User: The target is a cytotoxin from the Parcubacteria group, possibly just one domain of it.

Target sequence: MHLVVRTDDFKRALTRLPSRIRELCDRQLAILESDWRDPRLHTKKLRLRDEIYSFRITSSYRAQFYFSVENRIIVFDVDHRKDAYRKRRR

Starting nanobody, numbered sequentially along the chain: QVQLQESGGGLVQAGGSLRLSCAASGNIFSRNTVGWYRQAPGKEREFVASILGERLTHYADSVKGRFTISRDNAKNTVYLQMNSLKPEDTAVYYCAVLIIGSDEGGTLTSYWGQGTQVTVSS

Co-folded model of the target and the binder:
């Protein structure tokens, strides 16, 4: 079990999403807090060597996180799958 | 063996500034989450700030806007710039790094520094 923490960048990204996606995000974040390996999340390691992970909100939206000390998960972005793929790695 | 050393603590008047440093042997900070934590006497250790890579930062609400975490890869060092210090910021400050093992389970191992005392007088 991890403490899920939402960054300010994540909160801003949420404001740009449809309200139904924001509601589903709350449900998926609760699952993430309970078990980040839960099959409903479809968790993936995004970048070899960068230790960044993504998980599913819906078929069209994914969120990104990384681990921190003291059992924390830091959720820092959420975006549409097509836009997330087109963004350059930074 | 991972070893971390904090420095930069001390006594400062309210409203003042300090910069803490966390140095490591080797370049472990570039790919691992590094955080700052603090513990005041009689209280639980609390999160202050974290950084992964160059730009993935997060801050506790109590320090947001006053503290800045950063890193210098050439020096293998992570910093905590603390501005507008308050007596409530008085604590021992610790840096920590999380290393994710390459084993099948992805074992999460934390390494902690010894801490540096920050005292803010009113």
């Amino acid at each position: 079990m991890h403490l899920v923490v939402r960054t300010d960048d994540f909160k801003r990204a949420l404001t740009r999403l449809p309200s139904r996606i924001r509601e589903l995000c709350d449900r998926q974040l609760a699952i993430l807090e309970s078990d980040w390996r839960d099959p409903r999340l479809h968790t993936k390691k995004l970048r070899l060597r960068d230790e960044i992970y993504s998980f599913r909100i819906t078929s069209s939206y994914r969120a990104q996180f990384y681990f921190s000390v003291e059992n924390r998960i830091i959720v820092f972005d959420v975006d549409h799958r097509k836009d997330a793929y087109r963004k350059r790695r930074r | 063996q991972v070893q971390l050393q904090e420095s930069g603590g001390g006594l400062v008047q309210a409203g003042g500034s300090l910069r803490l440093s966390c140095a490591a042997s080797g370049n472990i900070f570039s790919r691992n989450t590094v955080g700052w934590y603090r513990q005041a006497p009689g209280k639980e250790r609390e999160f202050v700030a974290s950084i992964l890579g160059e730009r993935l930062t997060h801050y506790a609400d109590s320090v947001k806007g006053r503290f800045t975490i950063s890193r210098d890869n050439a020096k293998n060092t992570v910093y905590l710039q603390m501005n507008s210090l308050k007596p409530e910021d008085t604590a021992v400050y610790y840096c920590a790094v999380l290393i994710i093992g390459s084993d099948e389970g992805g074992t999460l191992t934390s390494y902690w520094g010894q801490g540096t005392q920050v005292t803010v007088s009113s």

Reply: All the structures and binding outcomes here are computed predictions rather than measurements.

User: What does S50I do in the nanobody's CDR2? The serine only grazes target Y66 and S68.

Reply: Predicted affinity holds steady, so the starting design remains the baseline. Isoleucine fits more snugly against both residues, and binder H58 and S110 gain hydrogen bonds, but binder T33 loses its hold on the target's Y66–S68 stretch. The gains and losses may cancel.

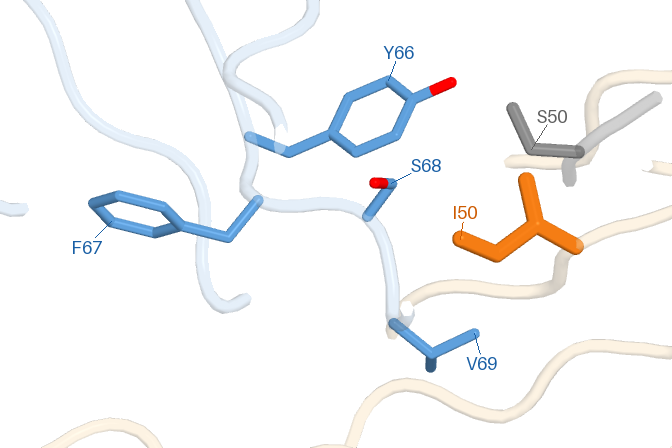
S50I beside target Y66, F67, S68 and V69, with the old side chain gray, the new one orange and the target's residues blue. Here and below, any dashes link polar atoms that lie close in one sampled model; the text counts only contacts that most of the models share.

User: In CDR3, L98 rests against target F67 and S68. How does L98K fare?

Reply: Computed binding goes down, and the mutant has no reliable placement on the target. A charged side chain probably makes a poor neighbour for the F67 ring, so leucine stays.

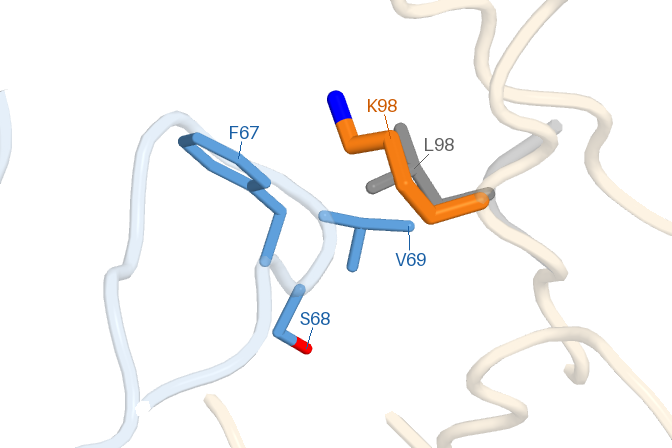
L98K with target F67, S68 and V69.

User: What about R31Q in CDR1? The arginine lies along target R49, hydrogen-bonds to its backbone and forms a salt bridge with D50.

Reply: Predicted affinity is essentially unchanged, as is the baseline. Glutamine merely brushes target R49 and E51, which suggests that the arginine's polar contacts contribute little overall.

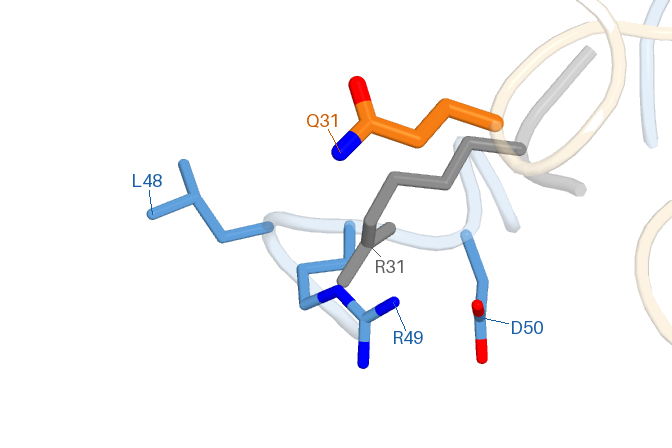
R31Q with target L48, R49 and D50.

User: S110 in CDR3 makes faint contact with target V69. What happens with S110I?

Reply: This swap is expected to hurt and is dropped. Isoleucine does settle against V69, but binder H58 loses contact with target T7. The branched side chain may nudge the nanobody out of position.

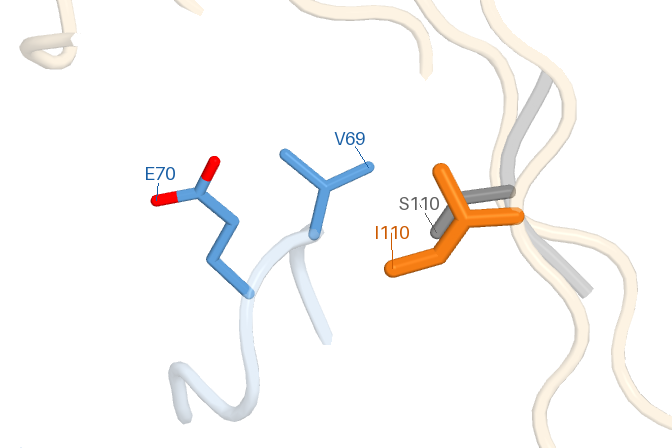
S110I with target V69 and E70.

User: And G106T, at a CDR3 glycine with no consistent target contact?

Reply: Predicted affinity rises, and this mutant becomes the baseline. Threonine only skims target R37, too little to explain the gain. Replacing a flexible glycine might steady the loop.

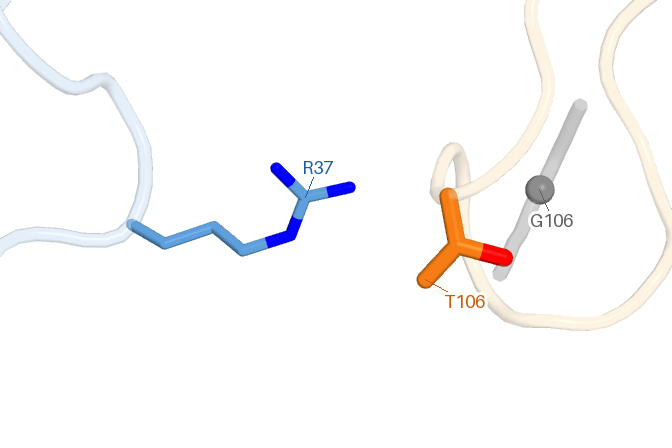
G106T near target R37.

User: How does L98Y compare with the leucine that sits against target F67 and S68?

Reply: Computed binding goes down sharply, and the model cannot place the nanobody with any certainty. Tyrosine is probably too bulky or too polar for this spot. Leucine is retained.

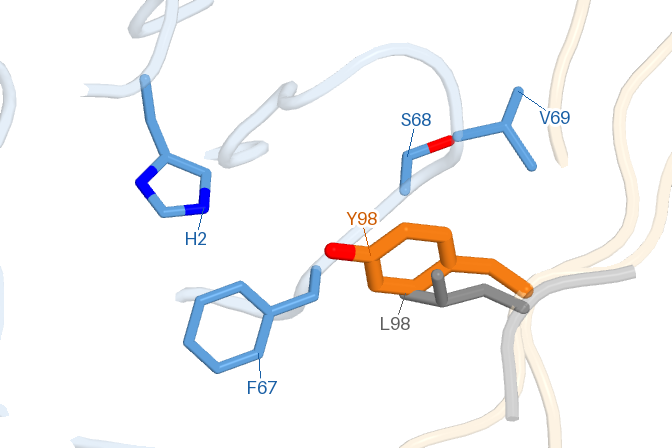
L98Y with target H2, F67, S68 and V69.

User: L108, also in CDR3, leans on target F67. What does L108M do?

Reply: It is predicted to improve binding and joins G106T in the baseline. Methionine touches the same F67, so no new partner accounts for the result. Its flexible, unbranched chain may mould better to the ring.

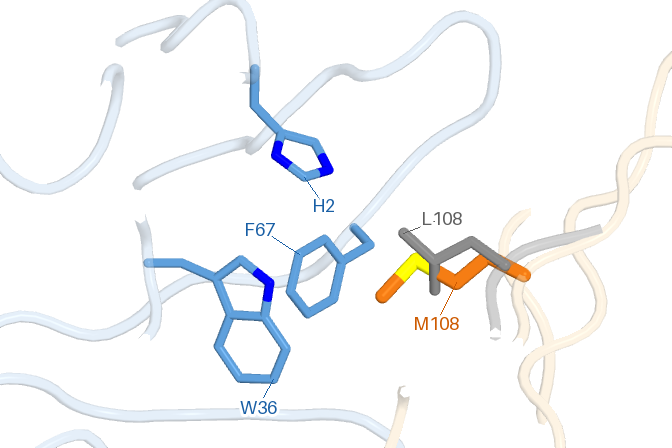
L108M with target H2, W36 and F67.

User: What about T106I, where the threonine just reaches target R37?

Reply: Computed binding stays level, so threonine remains. Isoleucine touches R37 just as lightly. The threonine hydroxyl appears dispensable, consistent with the idea that either branched residue could stiffen the loop.

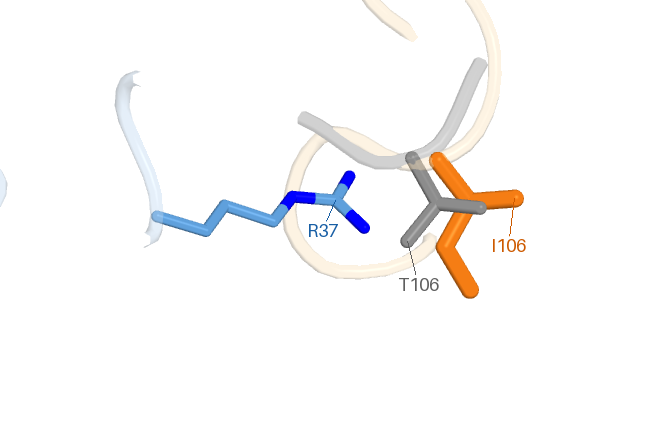
T106I near target R37.

User: E104 in CDR3 sits at the fringe of target W36 and R37. Does E104D matter?

Reply: It is expected to make little difference and is not kept. Aspartate preserves the charge and the same glancing contacts, so side-chain length seems unimportant here.

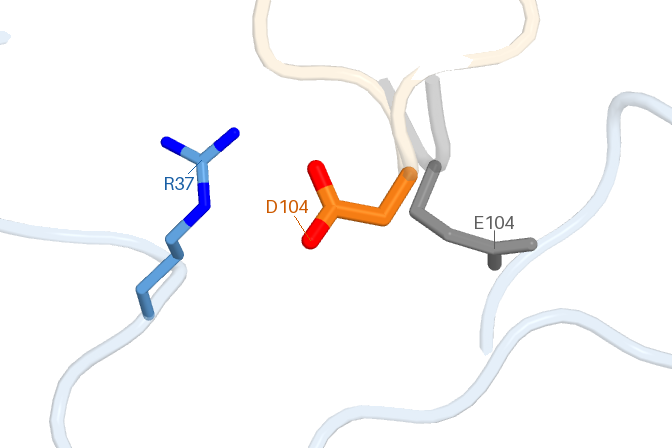
E104D near target R37.

User: And L98N, replacing the leucine next to target F67 and S68?

Reply: Predicted affinity falls steeply, leaving the baseline as it is. Asparagine touches target S68 and V69 but gives up F67. Since it is close to leucine in size, bulk alone is an unlikely explanation. Taken with lysine and tyrosine, it suggests this position needs a nonpolar side chain that fits against F67.

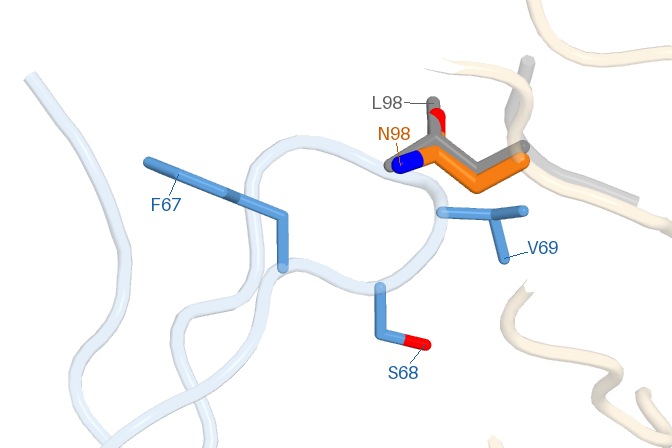
L98N with target F67, S68 and V69.

User: What about I100V/S110R in CDR3? In the baseline, I100 contacts target E51 and F67, and S110 now rests on target V69.

Reply: The pair is predicted to impair binding, and neither swap is kept. The shorter valine only grazes target E51, Y53 and F67. Arginine lies against V69 and hydrogen-bonds to its backbone and to target N71. Binder Y37 also gains hydrogen bonds, while binder L98 shifts from target S68 to V69. Looser packing at 100 or crowding at 110 could be responsible, but the two cannot be separated.

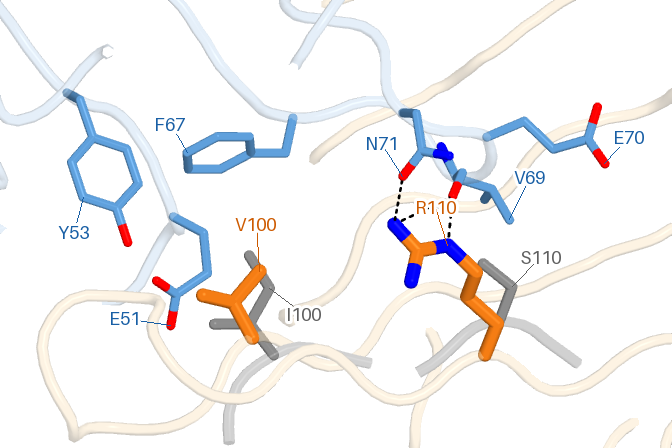
I100V/S110R with target E51, Y53, F67, V69, E70 and N71.

User: How does L52F/I100L do? L52 in CDR2 touches target Y66, and I100 touches target E51 and F67.

Reply: Computed binding goes down, so both original residues stay. Phenylalanine spreads across target D50, E51, I52 and Y66, but the leucine at 100 keeps only E51. Binder S50 loses a hydrogen bond to Y66, and binder L56 parts from target I52. The ring may displace its neighbours, or losing F67 may be the cost; either swap could be at fault.

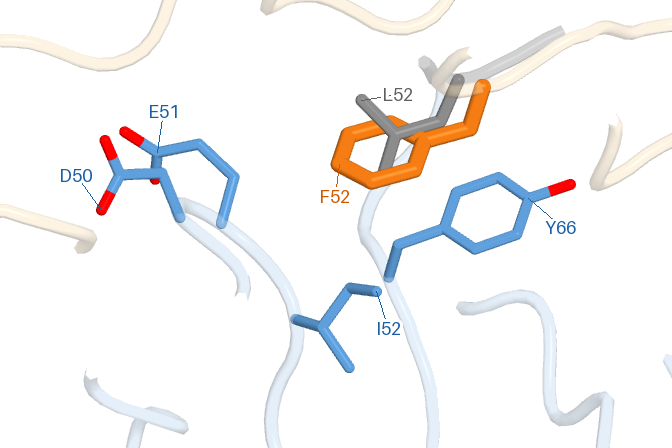
L52F with target D50, E51, I52 and Y66.

User: L56 in CDR2 nestles among target I52, Y66 and F76. What does L56F do?

Reply: Predicted affinity falls, and leucine stays. Phenylalanine keeps those partners and reaches target R49, but binder R55 also ends up near R49, bringing positive charges together. The larger ring may fit this hydrophobic patch less well, with repulsion possibly adding to the cost.

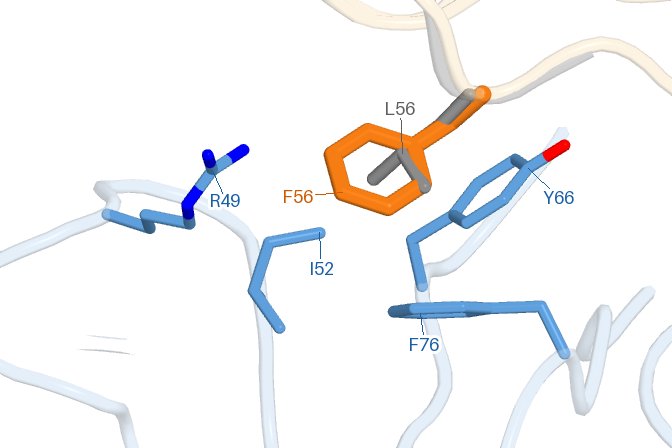
L56F with target R49, I52, Y66 and F76.

User: And R31N? In the current baseline, the arginine only brushes target E51.

Reply: No real change in binding is predicted, and arginine remains. Asparagine sits against target D50. As with glutamine, removing the positive charge seems to cost little.

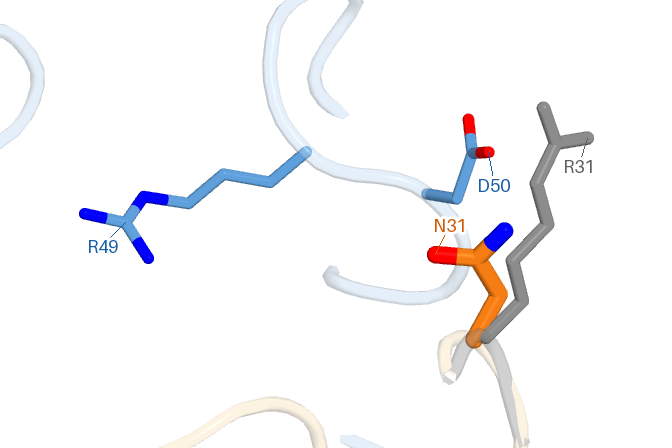
R31N with target R49 and D50.

User: G105 in CDR3 hydrogen-bonds through its backbone to target R37. What about G105F?

Reply: Computed binding is about the same, so the swap is not adopted. The hydrogen bond survives, as it needs no particular side chain, and binder T106 comes to rest against target W36. The ring itself finds no steady partner.

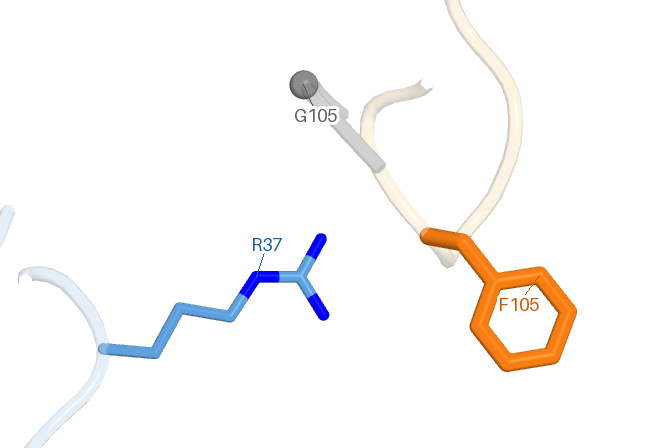
G105F near target R37, with the old binder laid onto the new pose.

User: How does S110F fare, in place of the serine against target V69?

Reply: It is expected to hurt badly and is discarded. Phenylalanine covers target V69, E70 and N71, and binder T33 gains contact with target F67, but the framework's W112 loses V69. The ring may be taking the tryptophan's place. Every mutant with a larger residue at 110 has lost predicted affinity, which points to limited room.

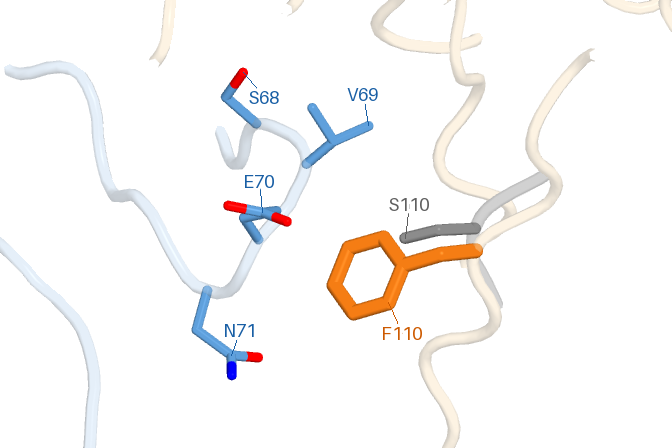
S110F with target S68, V69, E70 and N71.

User: What about S50T/G105R? S50 currently hydrogen-bonds to target Y66, and the G105 backbone to target R37.

Reply: Together they are expected to help, and both enter the baseline. Threonine fits against target Y66 and I74 and hydrogen-bonds to S68, while arginine keeps the backbone bond to R37. Elsewhere, binder T33 meets target F67, binder Y37 hydrogen-bonds to target R72, and binder T106 meets target W36, although binder S110 loses V69. Threonine may suit this site by offering both a methyl for packing and a hydroxyl, which isoleucine lacks. Still, neither swap appears alone, so neither can take the credit.

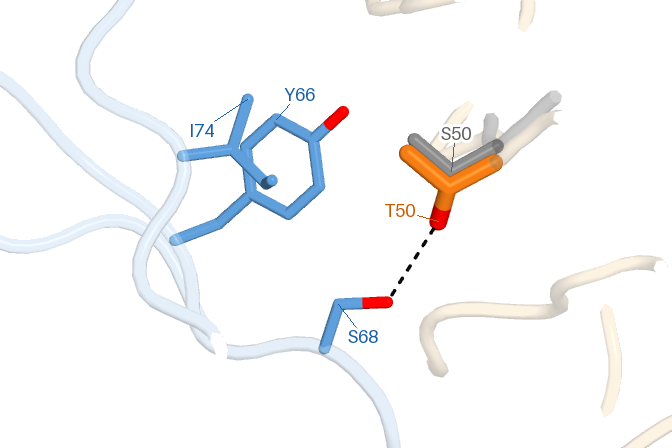
S50T with target Y66, S68 and I74.

User: F29 in CDR1 has no stable contact with the target. Does F29L change anything?

Reply: Predicted affinity hardly moves, and the baseline keeps phenylalanine. Leucine makes no stable contact either, so this position appears to lie outside the interface.

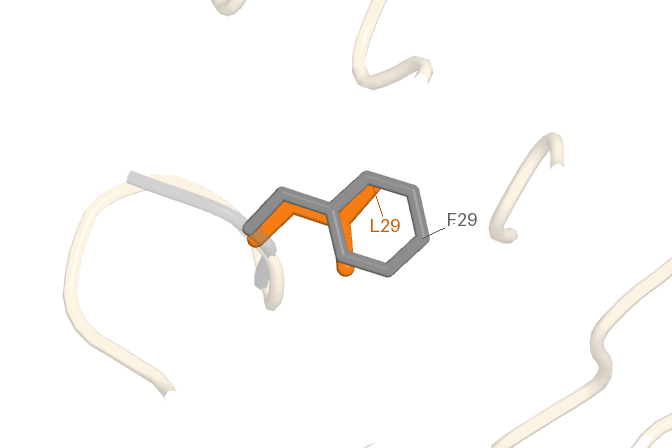
F29L, with no target residue close enough to be drawn.

User: And L56W? The leucine sits among target I52, Y66 and F76, with a backbone hydrogen bond to Y66.

Reply: The swap is predicted to impair binding and is left out. Tryptophan retains all those contacts, so they do not explain the decline. With phenylalanine also unfavourable, the patch probably suits leucine's shape better than an aromatic ring.

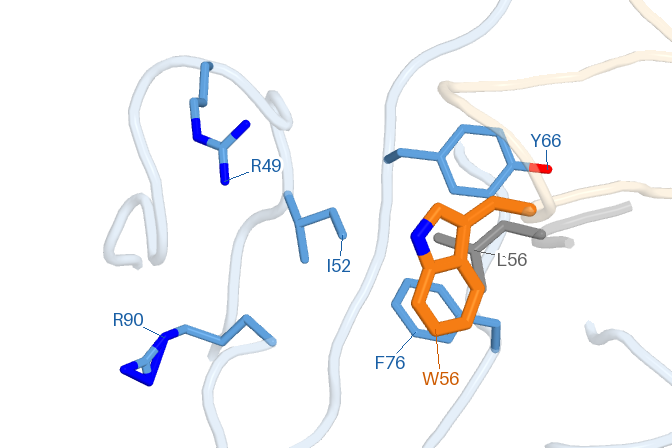
L56W with target R49, I52, Y66, F76 and R90.

User: Which design comes out best overall?

Reply: It is the baseline carrying S50T/G105R/G106T/L108M. Its predicted affinity is far above the starting nanobody's, and its interface is modelled with confidence.

Final sequence: QVQLQESGGGLVQAGGSLRLSCAASGNIFSRNTVGWYRQAPGKEREFVATILGERLTHYADSVKGRFTISRDNAKNTVYLQMNSLKPEDTAVYYCAVLIIGSDERTTMTSYWGQGTQVTVSS

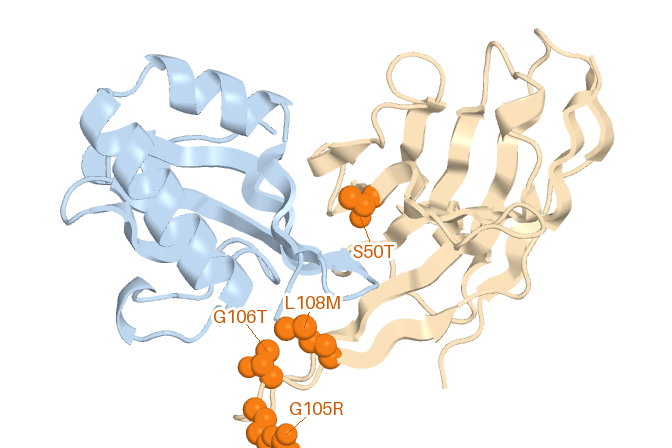
The whole final complex, with the target pale blue, the binder pale orange and the side chains that differ from the start as orange spheres.

User: What does this target want from a binder?

Reply: The predictions favor a close fit along the target strand from Y66 to V69. Around target F67, that means mid-sized nonpolar binder residues: leucine at 98, methionine at 108 and probably isoleucine at 100. Around target Y66, they favor leucine at 56, with L52 and a small hydroxyl-bearing residue at 50 alongside, although the evidence for L52, I100 and T50 comes from paired swaps.

Several binder residues support the modelled interface without having been varied. T33 and Y37 hydrogen-bond to the strand's backbone, A96 and W112 cover target V69, F47 meets target R72, and H58 lies against target V5, T7 and I74. R45 and K64 form salt bridges with target E70 and D8, respectively.

Near target W36 and R37, the predictions favor a branched residue over glycine at binder position 106, while binder positions 29, 31, 104 and 105 tolerate the swaps tried. They argue against charged, polar or bulky residues at 98, aromatic rings at 56, and enlarging the serine at 110. On this surface, a bigger side chain that touches more of the target often lowers predicted affinity, especially when its neighbours lose their own contacts.